Mutating a minibinder against a Streptomyces lonarensis restriction endonuclease

The target was a restriction endonuclease from Streptomyces lonarensis.

Target sequence: MSPTAFEEACAELLVRDGFLDVRRVGGSGDLAADVLARDGEGRRVVVQCKRYLSPVGSGHLQRFNGTAVPEHGADLAVMVGLSGFTAPARAFAARHGIALVGDEELARWAVGTPLRAVLARPPDGGG

Starting minibinder: MLRRLYEKIRRELKKRAKTPRGKRILKGADELYEEIRAEIPNPDESEEARELFFMGILELVRAN

Co-folded model of the target and the binder:
């Protein structure tokens, strides 16, 4: 099974931003990871990408939370949602330390803002 | 929705459009958006259209 174009795009952005050992996982969603990487301090970054037309709900965050560390050893778990996230999903992510890249963050990330800077700034409007 | 993704990306590109490079990328983004709308049926309901647009933006930024 080949990765989607969206997963490929996210991997390319991680490489652009200087993440190391970036690799796409050719897996389906039962392991809940699409891209693996390391930061400059050697910490493991685990990324799941959701290209859904509607905002990602908390159920997807719950599954990702259950696999990112035990299956992949994540030091940083990131979910990317092309159409953003519901309020319950954002609340769950905040409680469990999952970094979210929604549509607002993706716009900044795509045009040149590095991921670390994107995650350091909350989206406009505060949601 | 392709239109919402385009508008958010365009807003960010416009912030960078003070230089000739930024202007080229902005123009390219507008052209890409129109090309995708012309070629893909129901583009605002198409995950493919949004992926193509996002990938094309990354290529525009990289190539310029």
């Amino acid at each position: 099974m080949s990765p989607t174009a969206f997963e490929e795009a996210c991997a390319e952005l991680l490489v652009r931003d200087g993440f190391l050992d970036v690799r796409r996982v050719g897996g389906s969603g039962d392991l809940a990871a699409d891209v693996l990487a390391r930061d400059g301090e050697g910490r493991r970054v685990v990324v799941q990408c959701k290209r859904y037309l509607s905002p990602v709900g908390s159920g997807h965050l719950q599954r990702f939370n259950g696999t990112a560390v035990p299956e992949h050893g994540a030091d940083l778990a990131v979910m990317v949602g092309l159409s953003g996230f519901t309020a319950p999903a954002r609340a769950f992510a905040a409680r469990h330390g999952i970094a979210l890249v929604g549509d607002e963050e993706l716009a900044r990330w795509a045009v040149g803002t590095p991921l670390r800077a994107v995650l350091a700034r909350p989206p406009d409007g505060g949601g | 929705m392709l239109r919402r993704l385009y508008e958010k990306i365009r807003r960010e590109l416009k912030k960078r459009a003070k230089t000739p490079r930024g202007k080229r990328i902005l123009k390219g983004a507008d052209e890409l958006y129109e090309e995708i709308r012309a070629e893909i049926p129901n583009p605002d309901e198409s995950e493919e259209a949004r992926e193509l647009f996002f990938m094309g933006i990354l290529e525009l930024v990289r190539a310029n």

All structures and binding outcomes here were estimated by computation, and none was measured.

The first step mutated R to Q at binder position 50, in helix 3, and left the modelled interface about as good as before. The arginine had hydrogen bonded to the backbone of target R51 and Y52 and to target S83, while resting against target L53 and L82. The shorter, neutral glutamine kept only the S83 bond and the L82 contact. Binder R11 also lost its salt bridge to target E104. These losses apparently cost little, and the starting design remained the incumbent.

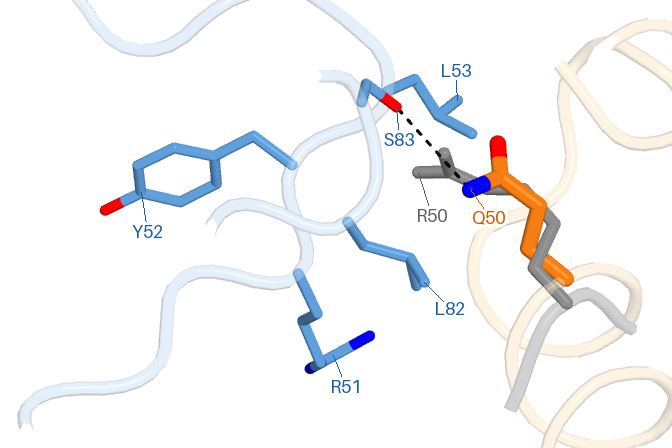
R to Q at binder position 50, with the old side chain in gray, the new one in orange, and target R51, Y52, L53, L82 and S83 in blue. Dashes in these pictures mark polar contacts in a single prediction; a bond that most other predictions lack is treated as absent in the text.

The next step, E to V at position 12 in binder helix 1, was expected to hurt binding and was set aside. Valine lay against target A107, R108 and V111, just as glutamate had. Elsewhere, binder R11 lost its salt bridge to target E104 and binder R50 its bond to the backbone of target R51. Both had also disappeared harmlessly in the first step, so the contacts did not explain this outcome.

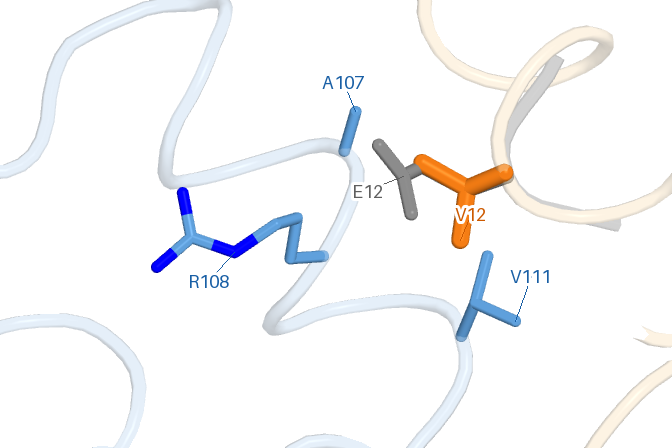
E to V at binder position 12, beside target A107, R108 and V111.

With K to E at position 8, also in helix 1, the modelled interface deteriorated, and lysine stayed. It had formed salt bridges with target D103 and E104, whereas glutamate placed a negative charge beside those same acids. Exchanging attraction for repulsion was the likely cause. The bridge from binder R11 to target E104 went too, and a new contact between binder L52 and target M1 did not compensate.

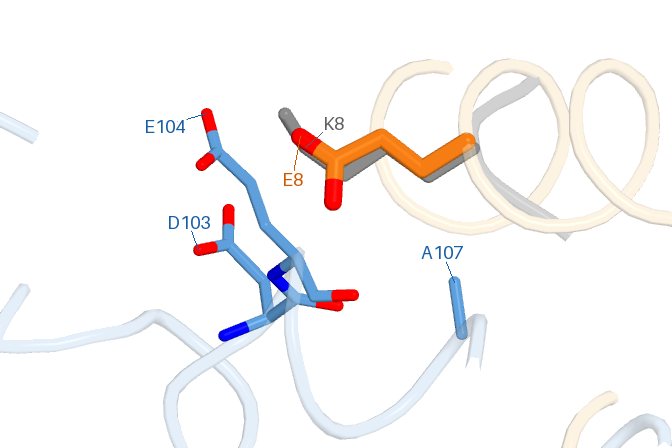
K to E at binder position 8, with target D103, E104 and A107.

Mutating R to M at position 50 made no appreciable difference to predicted binding, so the incumbent stood. Methionine, which is long but nonpolar, gave up all of the arginine's hydrogen bonds and touched only target L82. Binder L5 lost its own contact with that leucine, while binder M1 reached target L53 and binder L52 reached target M1. The polar network around position 50 seemed dispensable, although the new packing may have offset its loss.

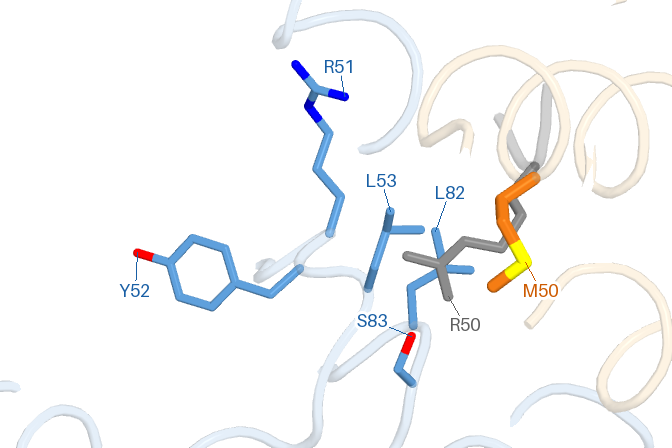
R to M at binder position 50, near target R51, Y52, L53, L82 and S83.

E to D at position 12 came next. The modelled interface deteriorated sharply, and the mutation was dropped. Aspartate retained the charge but, being one methylene shorter, touched only target R108 and no longer A107 or V111. Binder L5 also left target L82, while binder R16 gained a contact with target G112. Taken with the valine result, this suggested that glutamate's length mattered, perhaps because it covered a nonpolar patch while holding its charge clear of it.

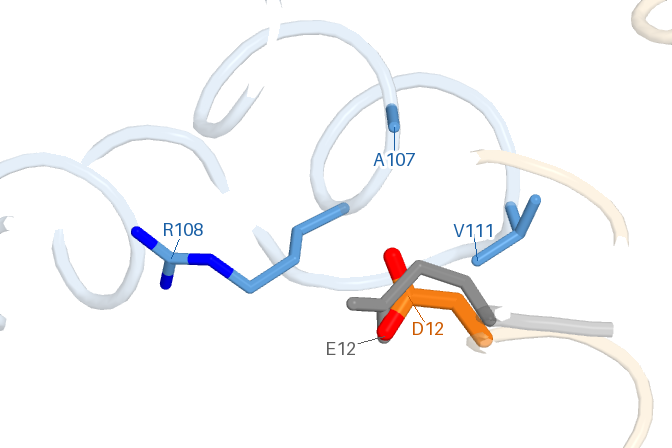
E to D at binder position 12, with target A107, R108 and V111.

At position 45, in a binder loop, E to W was expected neither to help nor to hurt, and it was not kept. Glutamate had only grazed target L53, and tryptophan did no more. A large aromatic ring generally contributes when it has a surface to bury itself against, and this peripheral site seemed to offer little.

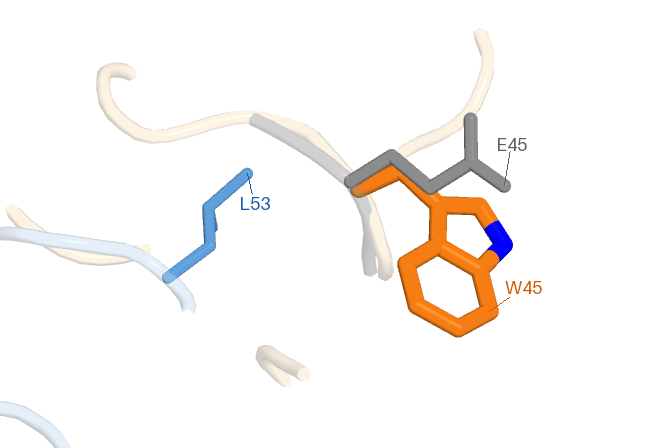
E to W at binder position 45, near target L53.

The modelled interface also held steady after E to D at position 51 in helix 3, leaving the incumbent in place. Glutamate had packed against target F6 and R51 and formed a salt bridge with that arginine. Aspartate lost the packing but preserved the bridge. The same shortening that had been so costly at binder position 12 was tolerated here, plausibly because the charge pair was this residue's main contribution.

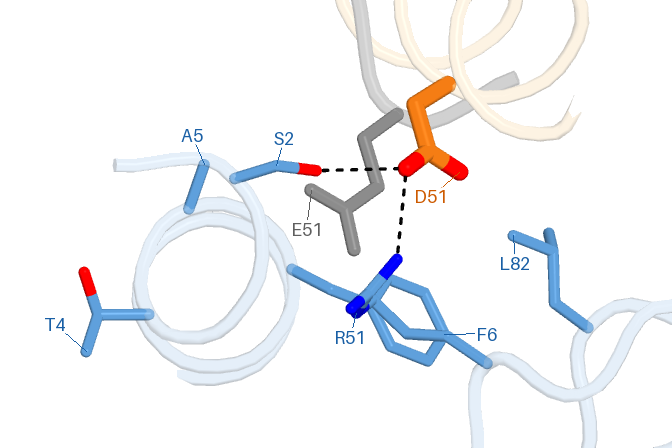
E to D at binder position 51, among target S2, T4, A5, F6, R51 and L82.

Back in helix 1, L to Y at position 5 was expected to hurt and was discarded. Leucine had rested on target L82, and tyrosine kept that contact while extending to target D103. Meanwhile, binder R50 lost its bonds to the backbone of target R51 and Y52. Since those bonds had already proved expendable, a poorer fit of the bulky, polar-tipped ring was the more plausible reading. Touching more of the target had brought no advantage.

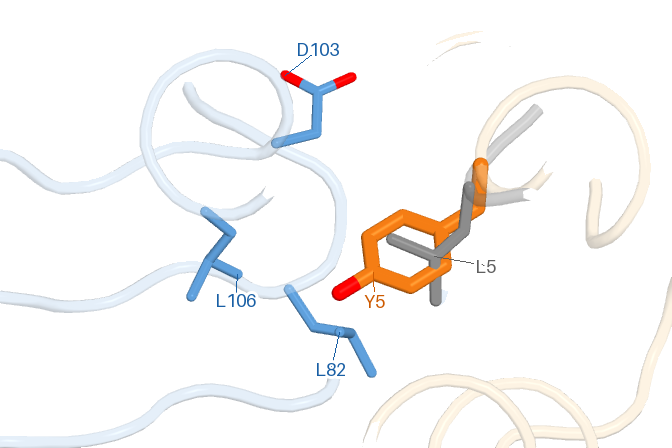
L to Y at binder position 5, with target L82, D103 and L106.

When F was mutated to K at position 54 in helix 3, the modelled interface deteriorated severely, and the incumbent was retained. Phenylalanine had sat in a hydrophobic pocket formed by target F6, A9, L13, L106 and A110. The lysine variant could not be placed on the target with confidence, so its contacts could not be read. Removing the ring and offering a charge to a nonpolar pocket probably cost the binder its main anchor.

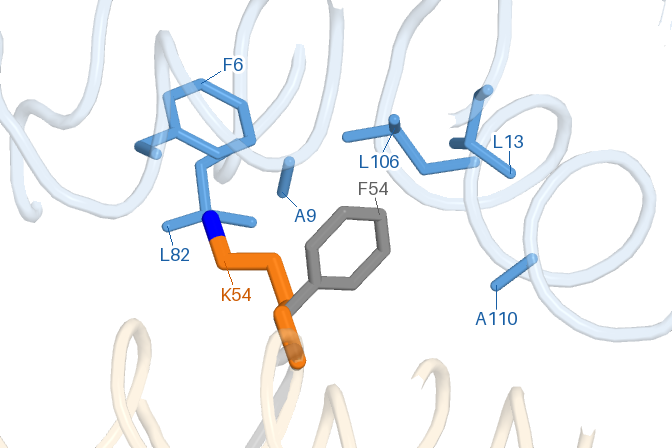
F to K at binder position 54, with the variant laid onto the earlier design's pose beside target F6, A9, L13, L82, L106 and A110.

One residue along, M to K at position 55 improved the modelled interface, and this design became the incumbent. Methionine had packed against target A5 and A9. Lysine traded those contacts for a salt bridge with target E12. That target helix carried acids at both E8 and E12, so a long, positive side chain probably suited it better than a neutral one. Lysine had thus met opposite fates at adjacent binder positions, one facing a nonpolar pocket and the other within reach of an acidic rim.

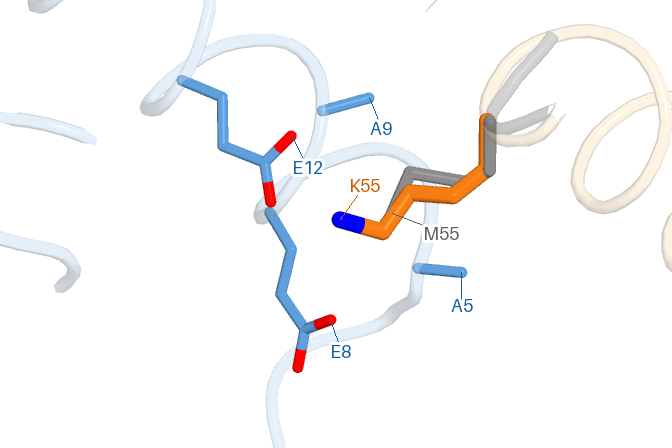
M to K at binder position 55, with target A5, E8, A9 and E12.

R to Q at position 50 was then tried with binder K55 present, and predicted binding was again essentially unchanged. This time glutamine lay against target L53 and L82 and made none of the arginine's hydrogen bonds. Contact with target L82 was common to the variants at this position, while the bonds came and went without consequence. The incumbent kept its arginine.

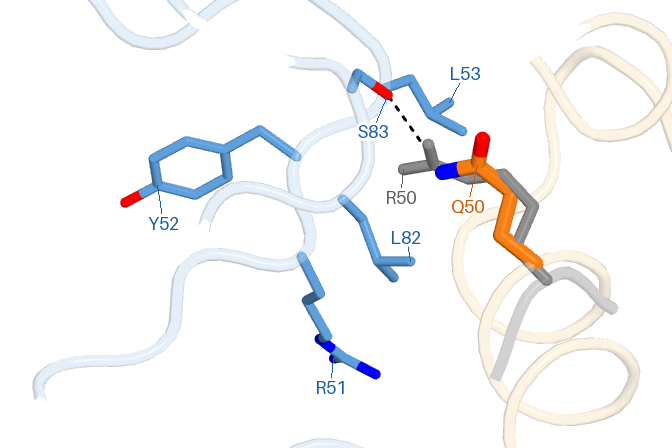
R to Q at binder position 50, shown against target R51, Y52, L53, L82 and S83.

Farther along helix 3, L to M at position 58 caused the modelled interface to deteriorate and was not adopted. Leucine had touched target A9, L13 and A110. Methionine kept A9 and L13 but exchanged A110 for target E12. Both side chains were hydrophobic, which pointed to shape as the difference: the longer, more flexible, unbranched chain may have fitted this spot less well.

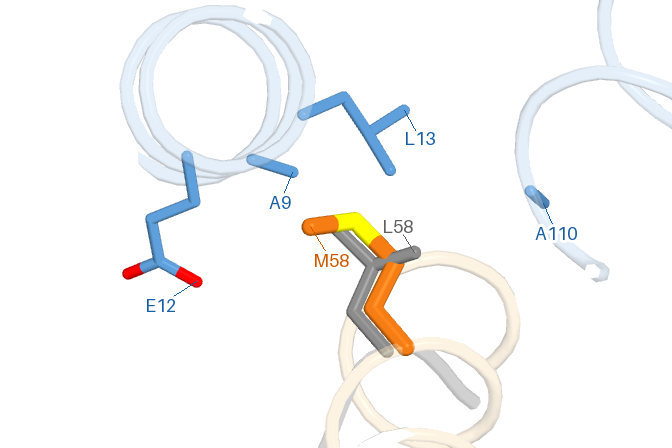
L to M at binder position 58, with target A9, E12, L13 and A110.

The mutation of I to F at position 40 had no clear effect on the modelled interface, and isoleucine stayed. This residue lay in a binder loop, and neither side chain made a lasting contact with the target. Extra hydrophobic area evidently had nothing on the target to act upon.

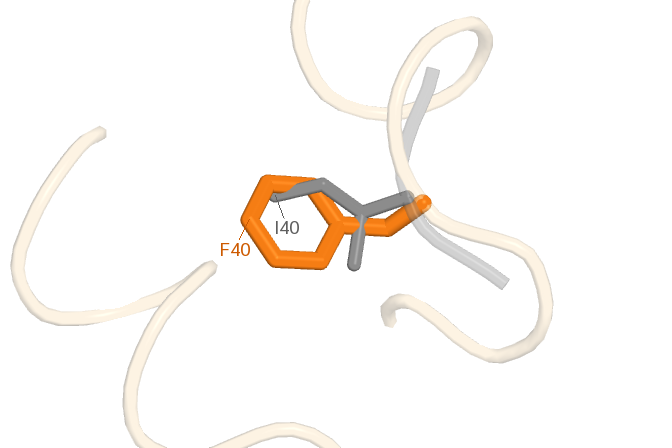
I to F at binder position 40, with no target residue close enough to be drawn.

Another step at position 58, L to V, was expected to help, and it was carried forward alongside K55 in a new incumbent. Valine touched target E12 and L13, giving up leucine's contacts with A9 and A110. Elsewhere, binder E51 gained a hydrogen bond to the backbone of target F6, and binder K55 came to rest on target A5. The compact side chain may have let helix 3 settle more snugly. Valine, like methionine, had left target A110 and met E12, so that exchange alone could not account for either result.

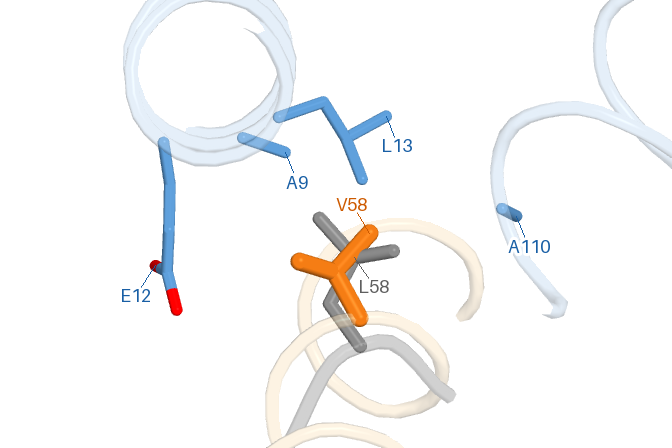
L to V at binder position 58, beside target A9, E12, L13 and A110.

F to R at position 54 was expected to hurt badly, and the incumbent stood. As with lysine, no reliable bound arrangement emerged to replace the phenylalanine's packing against target F6, A9, L13, L106 and A110. Arginine has a flat end group, but that group is charged and costly to remove from water. The two results together suggested that this pocket needed a nonpolar occupant.

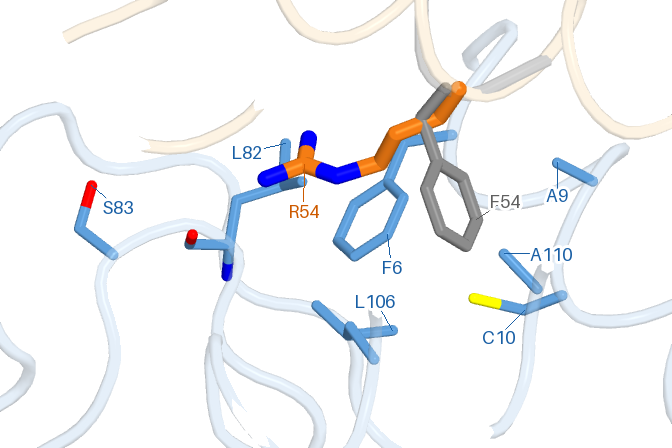
R in place of F at binder position 54, with the variant laid onto the earlier design's pose near target F6, A9, C10, L82, S83, L106 and A110.

In the binder loop, E to Q at position 45 left the modelled interface much as it was and was not retained. Glutamine, like glutamate, merely brushed target L53. Neither removing the charge here nor adding bulk earlier had mattered, as would be expected for a side chain pointing mostly into solvent.

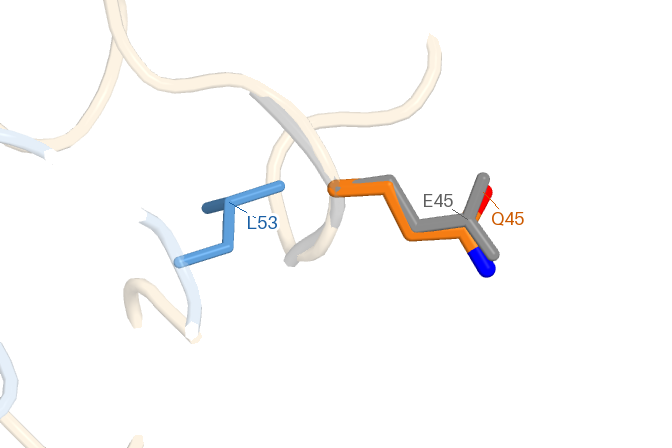
E to Q at binder position 45, with target L53.

The modelled interface deteriorated with L to K at position 5, so leucine remained. Lysine replaced the packing on target L82 with a hydrogen bond to that residue's backbone, and binder K8 stopped packing against target D103. An exposed hydrogen bond competes with water and may have been worth less than the nonpolar contact. Along with the tyrosine result, this suggested a preference for a medium-sized aliphatic side chain.

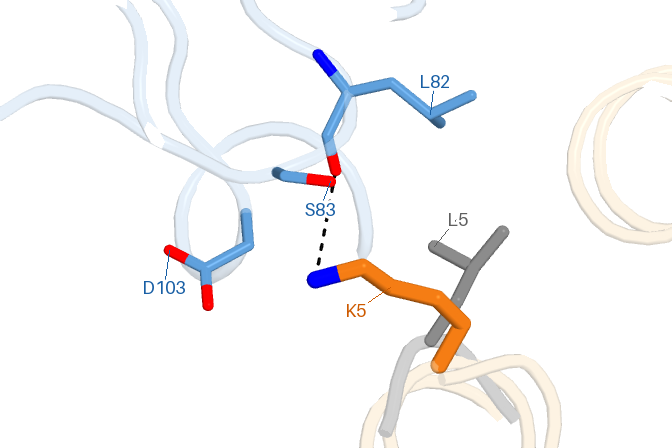
L to K at binder position 5, near target L82, S83 and D103.

E to R at position 59 in helix 3 was predicted to leave binding about the same, and the incumbent was unchanged. Glutamate had sat close to the like charge of target E12, whereas arginine formed salt bridges with target E8 and E12. The contacts looked more favorable and did not explain the lack of gain. Possibly binder K55 and R62 already satisfied these acids.

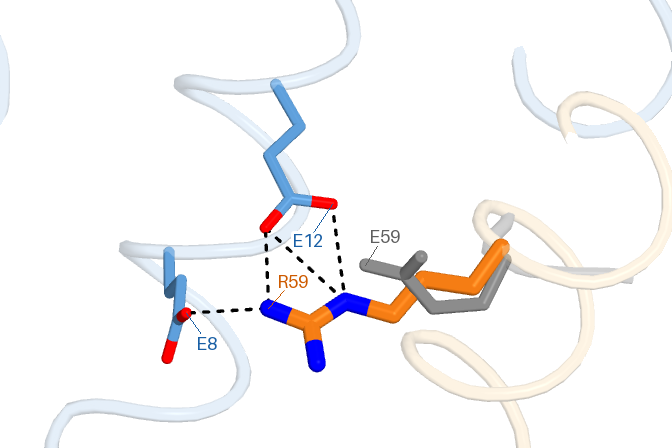
E to R at binder position 59, with target E8 and E12.

The best design overall therefore carried M to K at position 55 and L to V at position 58. Its modelled interface was confidently predicted and greatly improved over the start. In this model, binder K55 packed on target A5 and A9 and paired with target E8, while binder R62 paired with target E12.

Final minibinder: MLRRLYEKIRRELKKRAKTPRGKRILKGADELYEEIRAEIPNPDESEEARELFFKGIVELVRAN

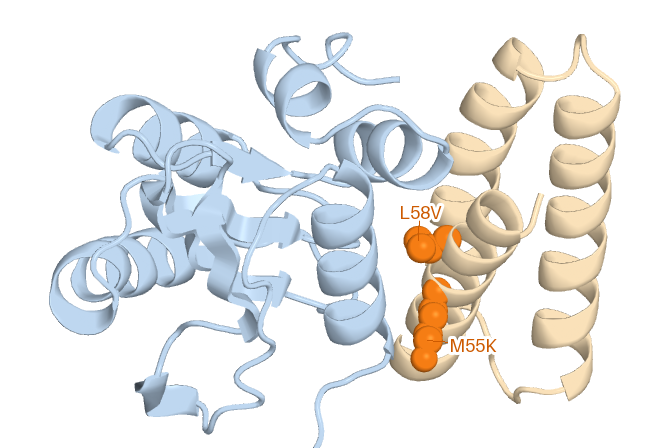
The whole final complex, with the target in pale blue, the binder in pale orange and the side chains that differ from the start as orange spheres.

For this target, the predictions favored a hydrophobic anchor surrounded by well-fitted packing and complementary charges. On binder helix 3, that meant phenylalanine at position 54 in the pocket of target F6, A9, L13, L106 and A110, lysine at 55 toward target E8 and E12, and a compact valine at 58 against target L13. On helix 1, it meant leucine at position 5 against target L82, a positive residue at 8 facing target D103 and E104, and a full-length glutamate at 12 across target A107, R108 and V111.

The predictions disfavored a positive charge at binder position 54, an acid at 8, the shorter valine or especially aspartate at 12, tyrosine or lysine at 5, and methionine at 58. Binder positions 40, 45, 50 and 59 tolerated the mutations tried without gaining from them, and position 51 accepted either acid opposite target R51.